# A minibinder against a BLUF domain protein

The target was a BLUF domain-containing protein from Roseococcus suduntuyensis, possibly just one domain of it: MLHSLTYVSLATQADPDLLERQAHEIAAASSVRNRQDGLTGALAVGGGWFAQVLEGPAGILLATFDRLLRDRRHTDIRVIEFVPTVTRGFAGWSMACSGKMPPGLIAEAAAAYAAREAAGLCSTAVHGQSLCRAMLARIAPAEESLASLRVRVG

The starting design was a 70-residue minibinder: MTKKELKKELDKFEKEFDEEFPEKAKKEIQKEFDAVEKSIKENDDIDELLAALLDLLLRTYRIEEKAEKQ

Structure prediction before any mutation:
Amino acid sequence: MLHSLTYVSLATQADPDLLERQAHEIAAASSVRNRQDGLTGALAVGGGWFAQVLEGPAGILLATFDRLLRDRRHTDIRVIEFVPTVTRGFAGWSMACSGKMPPGLIAEAAAAYAAREAAGLCSTAVHGQSLCRAMLARIAPAEESLASLRVRVG
Amino acid sequence: MTKKELKKELDKFEKEFDEEFPEKAKKEIQKEFDAVEKSIKENDDIDELLAALLDLLLRTYRIEEKAEKQ
Repeated sequence: MLHSLTYVSLATQADPDLLERQAHEIAAASSVRNRQDGLTGALAVGGGWFAQVLEGPAGILLATFDRLLRDRRHTDIRVIEFVPTVTRGFAGWSMACSGKMPPGLIAEAAAAYAAREAAGLCSTAVHGQSLCRAMLARIAPAEESLASLRVRVG
Repeated sequence: MTKKELKKELDKFEKEFDEEFPEKAKKEIQKEFDAVEKSIKENDDIDELLAALLDLLLRTYRIEEKAEKQ
């Protein structure tokens, strides 16, 4: 069964132009690994944060997430969504780079996670949908990306 | 994914923890692993167990991060 994992994390690179370049480099390197592991996804940056979506078998996602937790290029990792999915939203990309996103969008997801963690409730699914929708819009035709996002909300 | 596969993943992560985490944090992290192992034995909801494994990885990462900053 496929799962979708969405997380945001604080980038350790402080220079916005260097960070955007770094995001493209990370996406390219991740694409090679993800192709081998049967994963699809996308990476974006905004306001000093990364946003990443990964899709694939749950066991592979868990192993990949464990490696990502130890990557020194980010810290303060916040899982926005980890859910079963019927189809892949990023089926054509082992790791697309959505590039620079609006600064507030990723920050809102990170803030919503902090509020959820303090309250002990999960209410970040809307933010996960918004992030995926925005990331797809920057790399795919708008009609196709909207249809993919609706399937994943399930 | 089956309970056997989930147990294999838990054991793999536990071995990784033993190799990488500071000695001070090992007892705290071991309690977390033991709780998830108990859940695997007692709970049949695979999706719930998968969520527990993800949360375990995140919690162990945070314990390690806090210990390294001190």

The site on the target spanned a helix carrying Ala58, Leu62, Phe65, Asp66, Leu69 and Arg70, the neighbouring strand residues Leu5, Val79 and Phe82, and an edge formed by Ile77, Tyr113 and Glu117. The binder met it mainly with its third helix, helped by its first.

All binding labels here came from scoring predicted interfaces, so structures and outcomes alike were computed, not measured. Each design was compared with the parent sequence, meaning the best one up to that point.

## The rim and the central patch

Design 1 put asparagine in place of the binder's Phe13, and aspartate in place of both Glu16 and Glu64. Phe13 had rested on the target's Leu62 and Asp66, Glu16 had sat near the like-charged Asp66, and Glu64 had formed a salt bridge with Arg70. Computed binding went down. None of the new residues held a steady contact. Losing the aromatic cover over target Leu62 was a plausible cause, though it was not tested alone.

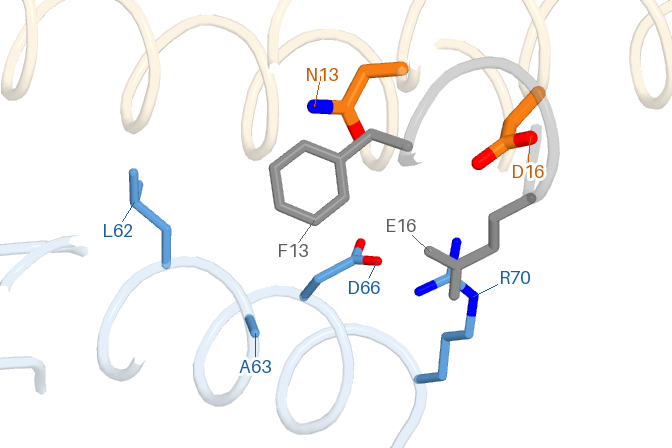
Asparagine and aspartate in place of binder Phe13 and Glu16 near target Leu62, Asp66 and Arg70, with old side chains gray, new ones orange and target residues blue. Throughout, dashed lines are the polar contacts of just the one model drawn; the text goes by what most predictions agree on, which may be fewer bonds.

Design 2 had leucine in place of the binder's Met1, Glu16 and Glu65. Met1 had touched target Gly59, Glu16 had been near Asp66, and Glu65 had grazed Thr75 and Asp76. It was a poorer predicted binder. Leu1 only brushed Gly59, the other leucines found no partner, and binder Arg62 lost its salt bridge to target Glu117. The added hydrophobic surface apparently had nothing to bury itself against.

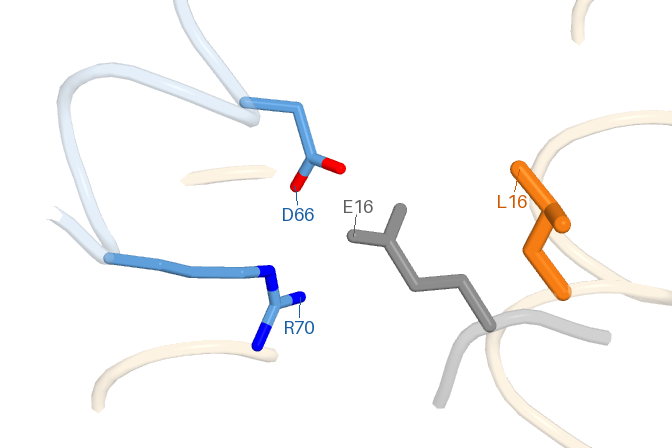
Leucine in place of binder Glu16, beside target Asp66 and Arg70.

Design 3 carried leucine in place of binder Phe13, glutamine in place of Leu50 and phenylalanine in place of Leu54. Phe13 had covered target Leu62 and Asp66, Leu50 had met Ala58, and Leu54 had sat among Leu62, Phe65, Val79 and Phe82. The result was far inferior by the score. No reliable binding pose emerged, so new contacts could not be read. A bulky ring may have crowded the central patch, but the other mutations could also have contributed.

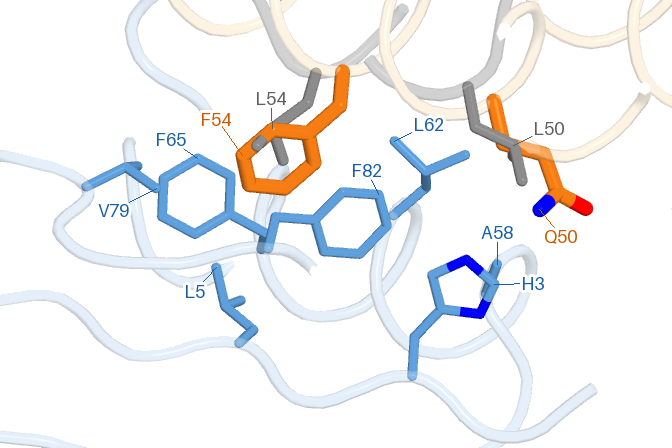
Phenylalanine and glutamine in place of binder Leu54 and Leu50, with target Ala58, Leu62, Phe65, Val79 and Phe82.

In design 4, the binder had threonine in place of Met1, tryptophan in place of Glu20 and tryptophan in place of Leu58. Met1 had touched target Gly59 and Leu58 had touched Val79, while Glu20 had no steady partner. This design was expected to be a weaker binder. Trp58 reached target Phe65 and Tyr113 and hydrogen-bonded to the Ile77 backbone, but binder Arg62 lost its hydrogen bond to Tyr113. Thr1 grazed the target's Met1, and Trp20 stayed free. The indole may have been too large for its place, despite its new contacts.

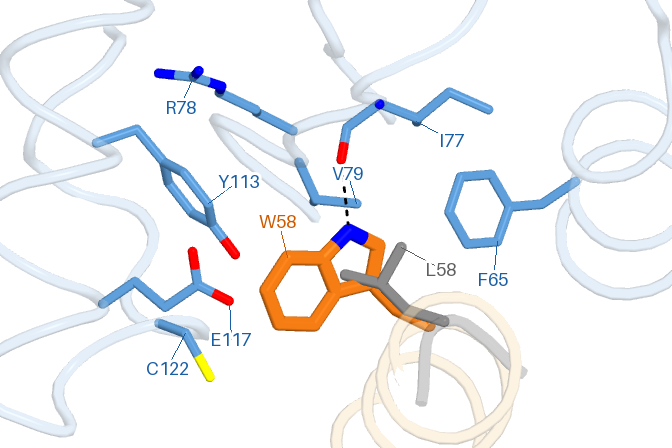
Tryptophan in place of binder Leu58, near target Phe65, Ile77, Val79 and Tyr113.

## Along the target helix

Design 5 introduced aspartate in place of binder Glu20, which had no steady contact, and histidine in place of Tyr61, which had leaned on target Leu69 and Ile77. Computed binding went up, and this became the parent sequence. His61 stayed against Leu69 and added a hydrogen bond to its backbone. Asp20 made no contact, and binder Met1 left target Gly59. A compact ring able to both pack and hydrogen-bond probably suited this edge, although the two mutations were not separated.

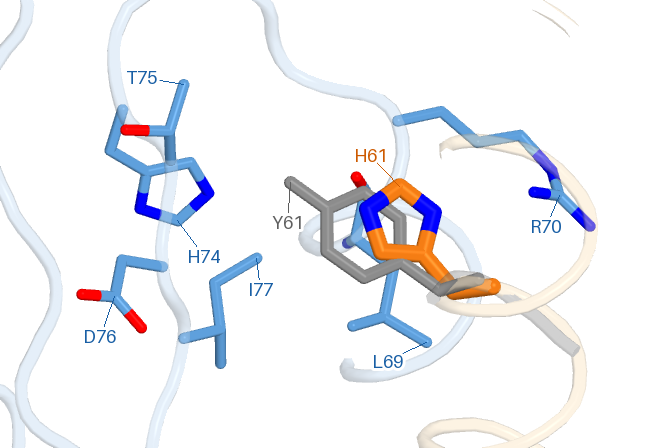
Histidine in place of binder Tyr61, near target Leu69, Arg70 and Ile77.

Design 6 used isoleucine in place of binder Leu50 and methionine in place of Ala51. Leu50 had contacted target His3 and Ala58, and Ala51 had just reached Phe82. Predicted binding was essentially unchanged, so the parent sequence was kept. Both new residues lay against Phe82, Ile50 retained the old contacts, and binder Met1 settled on target Ala58 and Gly59. This corner seemed to accept moderately sized hydrophobic groups without rewarding them.

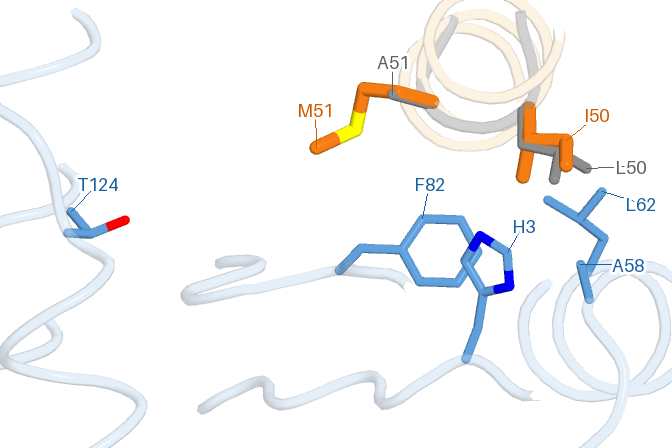
Isoleucine and methionine in place of binder Leu50 and Ala51, near target His3, Ala58 and Phe82.

Design 7 combined tyrosine in place of binder Phe13, asparagine in place of Asp47 and isoleucine in place of Leu53. Phe13 had lain on target Leu62 and Asp66, Asp47 on Pro84, and Leu53 on Leu62. The design was superior by the score, and all three mutations were carried forward. Each position kept its partners, and Tyr13 added a hydrogen bond to the backbone of target Ala63, although binder Leu50 left His3. Gaining a polar anchor while keeping the ring was a likely benefit, but the credit could not be divided.

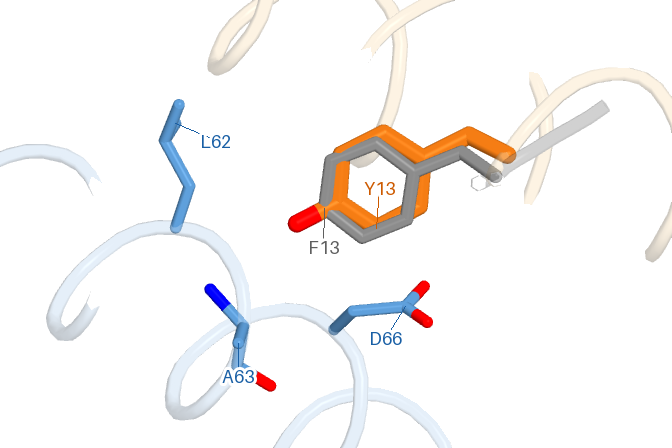
Tyrosine in place of binder Phe13, against target Leu62, Ala63 and Asp66.

Design 8 placed threonine in place of binder Tyr13, valine in place of Leu58 and methionine in place of Arg59. Tyr13 had engaged target Leu62, Ala63 and Asp66, Leu58 had met Phe65 and Ile77, and Arg59 had no regular partner. Computed binding fell sharply. Thr13 and Met59 made no lasting contact, Val58 kept only Phe65, and binder Leu57 came off target Leu62. The shorter side chains at 13 and 58 probably could not span the gap to the target.

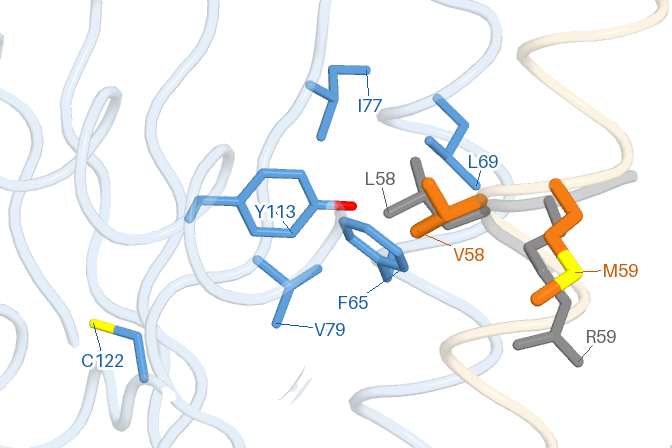
Valine and methionine in place of binder Leu58 and Arg59, near target Phe65, Ile77 and Tyr113.

## The polar edge and the binder's loops

Design 9 had asparagine in place of binder Arg62, arginine in place of Glu64 and lysine in place of Glu65. Arg62 had hydrogen-bonded to target Tyr113 and the Ile77 backbone and paired with Glu117. Glu64 had paired with Arg70, and Glu65 had brushed Thr75. By the score it was about level with the parent sequence, which stayed. All three positions lost contact, as did binder Tyr13 with target Leu62 and binder Leu54 with target Leu5. The salt bridges thus seemed to add little, perhaps because water competes well for charges at an interface's edge.

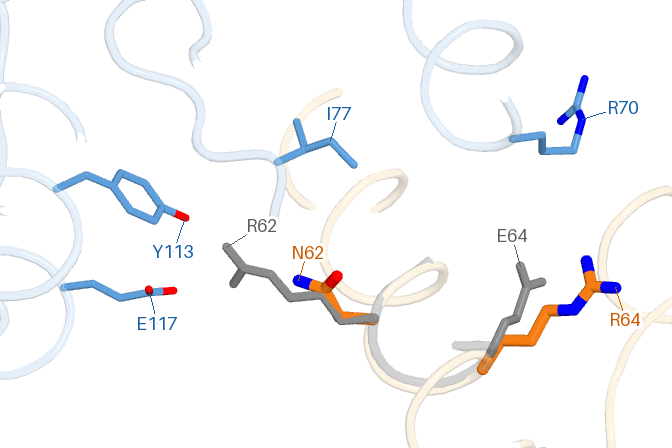
Asparagine and arginine in place of binder Arg62 and Glu64, near target Arg70, Ile77, Tyr113 and Glu117.

Design 10 changed three binder loop residues, none in steady contact with the target: aspartate in place of Glu14, tyrosine in place of Phe17 and serine in place of Asn43. It was a better predicted binder and became the parent sequence. The new residues were also out of contact. Binder Glu16 was no longer close to the like-charged target Asp66, but binder Lys15 now approached the like-charged Arg70. The contacts did not explain the gain.

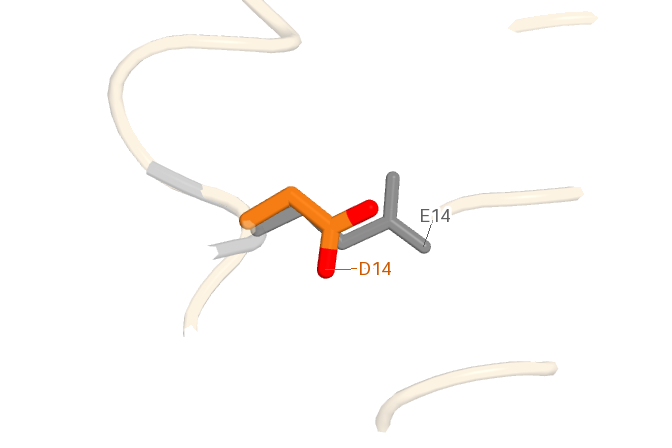
Aspartate in place of binder Glu14, with no target residue near enough to draw.

## The face of the binder's third helix

Design 11 paired isoleucine in place of binder Leu50 with phenylalanine in place of Leu54. Leu50 had touched target Ala58, and Leu54 had nestled among Leu5, Leu62, Phe65, Val79 and Phe82. It was expected to be a much weaker binder. The prediction gave no dependable pose. Since Ile50 had been tolerated in design 6, suspicion fell on Phe54, probably too bulky for the pocket.

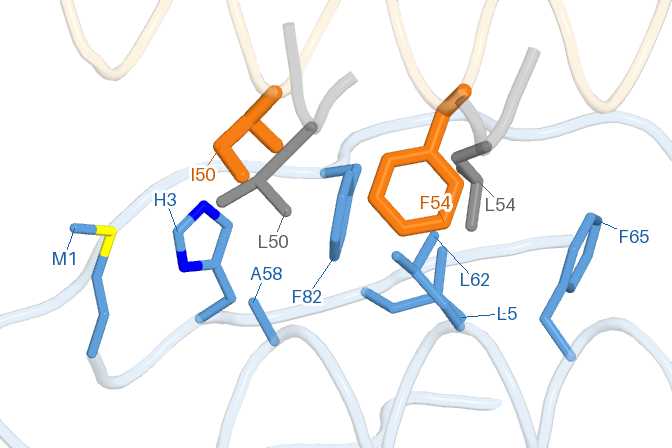
Phenylalanine and isoleucine in place of binder Leu54 and Leu50, laid onto the parent's pose near target Leu5, Ala58, Leu62, Phe65 and Phe82.

Design 12 carried arginine in place of binder Leu50, phenylalanine in place of Ala51 and methionine in place of Ile53. These had met target Ala58, Phe82 (faintly) and Leu62, respectively. Computed binding dropped steeply. The binder shifted: Arg50 lay on target Phe82 and Pro84 and hydrogen-bonded to the Phe82 backbone, while Phe51 reached Val79, Ile80, Glu81 and Arg116. Met53 stayed on target Leu62, but binder Asn47 left Pro84. The larger side chains may have forced a less favorable fit.

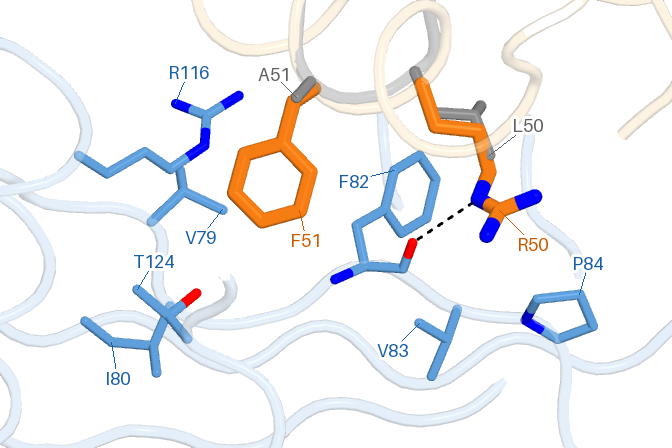
Arginine and phenylalanine in place of binder Leu50 and Ala51, with the parent laid onto the new pose near target Val79, Phe82, Pro84 and Arg116.

Design 13 tested isoleucine in place of binder Leu50, the neighbour of target Ala58, and glutamine in place of Leu54, in the central pocket. It proved inferior by the score. Ile50 added target His3 and Phe82, whereas Gln54 kept Phe65, Val79 and Phe82 but lost Leu5 and Leu62. Binder Arg62 also lost its salt bridge. A polar amide was probably a poor match for so hydrophobic a pocket.

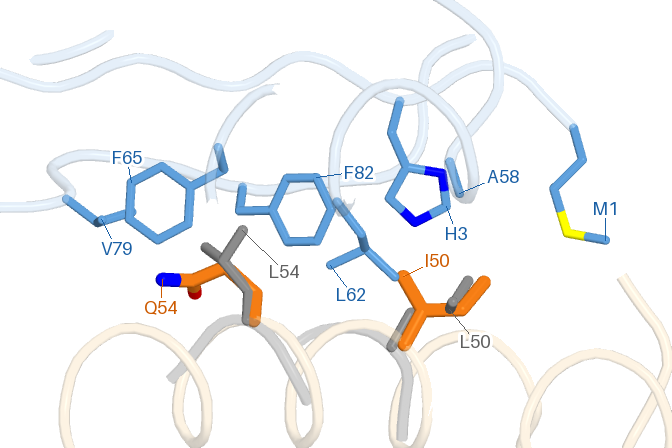
Glutamine and isoleucine in place of binder Leu54 and Leu50, near target Ala58, Leu62, Phe65, Val79 and Phe82.

Design 14 had serine in place of binder Tyr13, valine in place of Leu50 and phenylalanine in place of Ala51. Tyr13 had covered target Leu62, Ala63 and Asp66, Leu50 had touched Ala58, and Ala51 had grazed Phe82. This was a far poorer predicted binder. Val50 met target His3, Ala58 and Phe82, and Phe51 rested on Phe82, but Ser13 merely brushed Asp66. Losing the ring at 13 likely mattered again, though Phe51 had also been present in design 12.

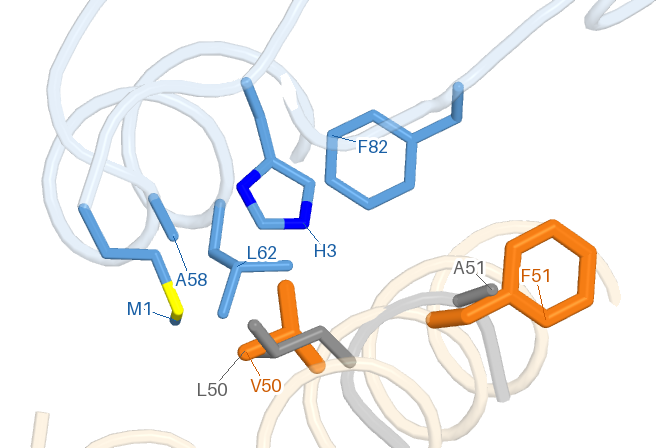
Valine and phenylalanine in place of binder Leu50 and Ala51, near target His3, Ala58 and Phe82.

Design 15 put lysine in place of binder Asn47, which lay on target Pro84, and valine in place of the pocket-filling Leu54. Computed binding went down a long way. Lys47 still touched Pro84, but Val54 no longer reached target Leu5 or Leu62. Valine probably left the pocket underfilled, although a cost from the lysine could not be excluded.

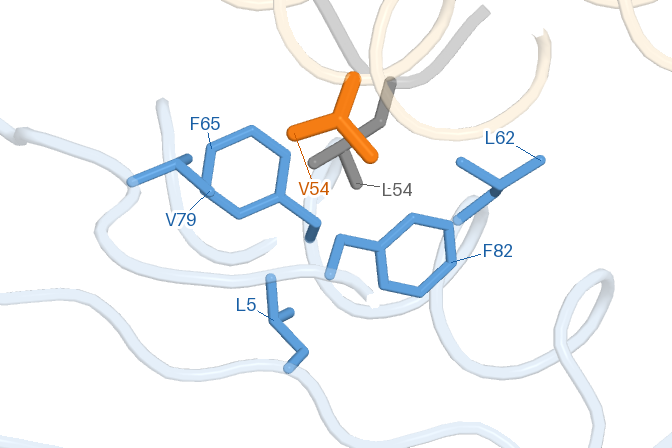
Valine in place of binder Leu54, among target Leu5, Leu62, Phe65, Val79 and Phe82.

Design 16 brought aspartate in place of binder Glu9, valine in place of Leu50 and phenylalanine in place of Leu54. Glu9 had leaned on target Leu62, Leu50 on Ala58, and Leu54 had occupied the pocket. A much weaker binder was expected from this combination. No trustworthy pose was found, as with both earlier Phe54 designs, which again suggested crowding.

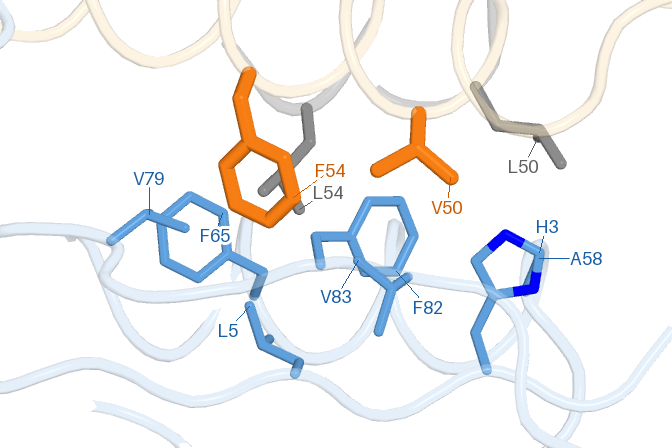
Phenylalanine and valine in place of binder Leu54 and Leu50, laid onto the parent's pose near target Leu5, Ala58, Phe65, Val79 and Phe82.

## The whole interface

Design 10 was the best overall, far superior to the start by the score and with a confidently predicted interface. It held the mutations from designs 5, 7 and 10: MTKKELKKELDKYDKEYDEDFPEKAKKEIQKEFDAVEKSIKESDDINELLAAILDLLLRTHRIEEKAEKQ

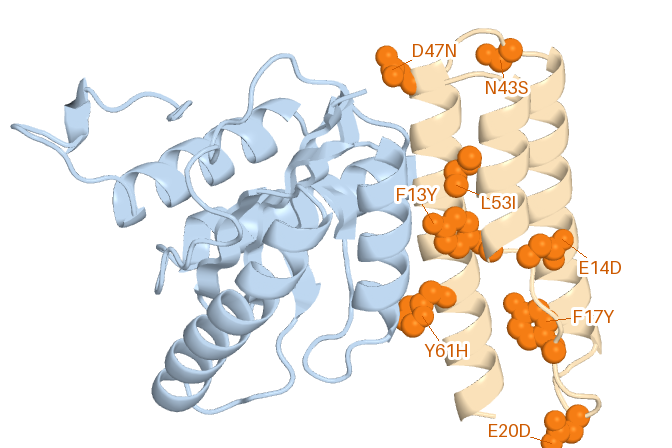
The final complex, with the target pale blue, the binder pale orange and side chains that differ from the start as orange spheres.

The predictions favored a hydrophobic stripe on the binder's third helix, made of Leu50, Ile53, Leu54, Leu57 and Leu58. At its centre, Leu54 filled the pocket of target Leu5, Leu62, Phe65, Val79 and Phe82, and every design with a larger, smaller or polar residue there fared worse. Leucine was also preferred at 58, where designs with tryptophan or valine lost ground.

On the flanks, the predictions favored rings that could pack and also hydrogen-bond to the target's backbone: binder Tyr13 over target Leu62 and Ala63, and binder His61 against target Leu69. The salt bridges to target Arg70 and Glu117 appeared dispensable. Although mutations were always tested in groups, the patterns to avoid were a non-aromatic residue at binder position 13, glutamine or arginine at 50, phenylalanine at 51 and, most clearly, any of the tested replacements for Leu54.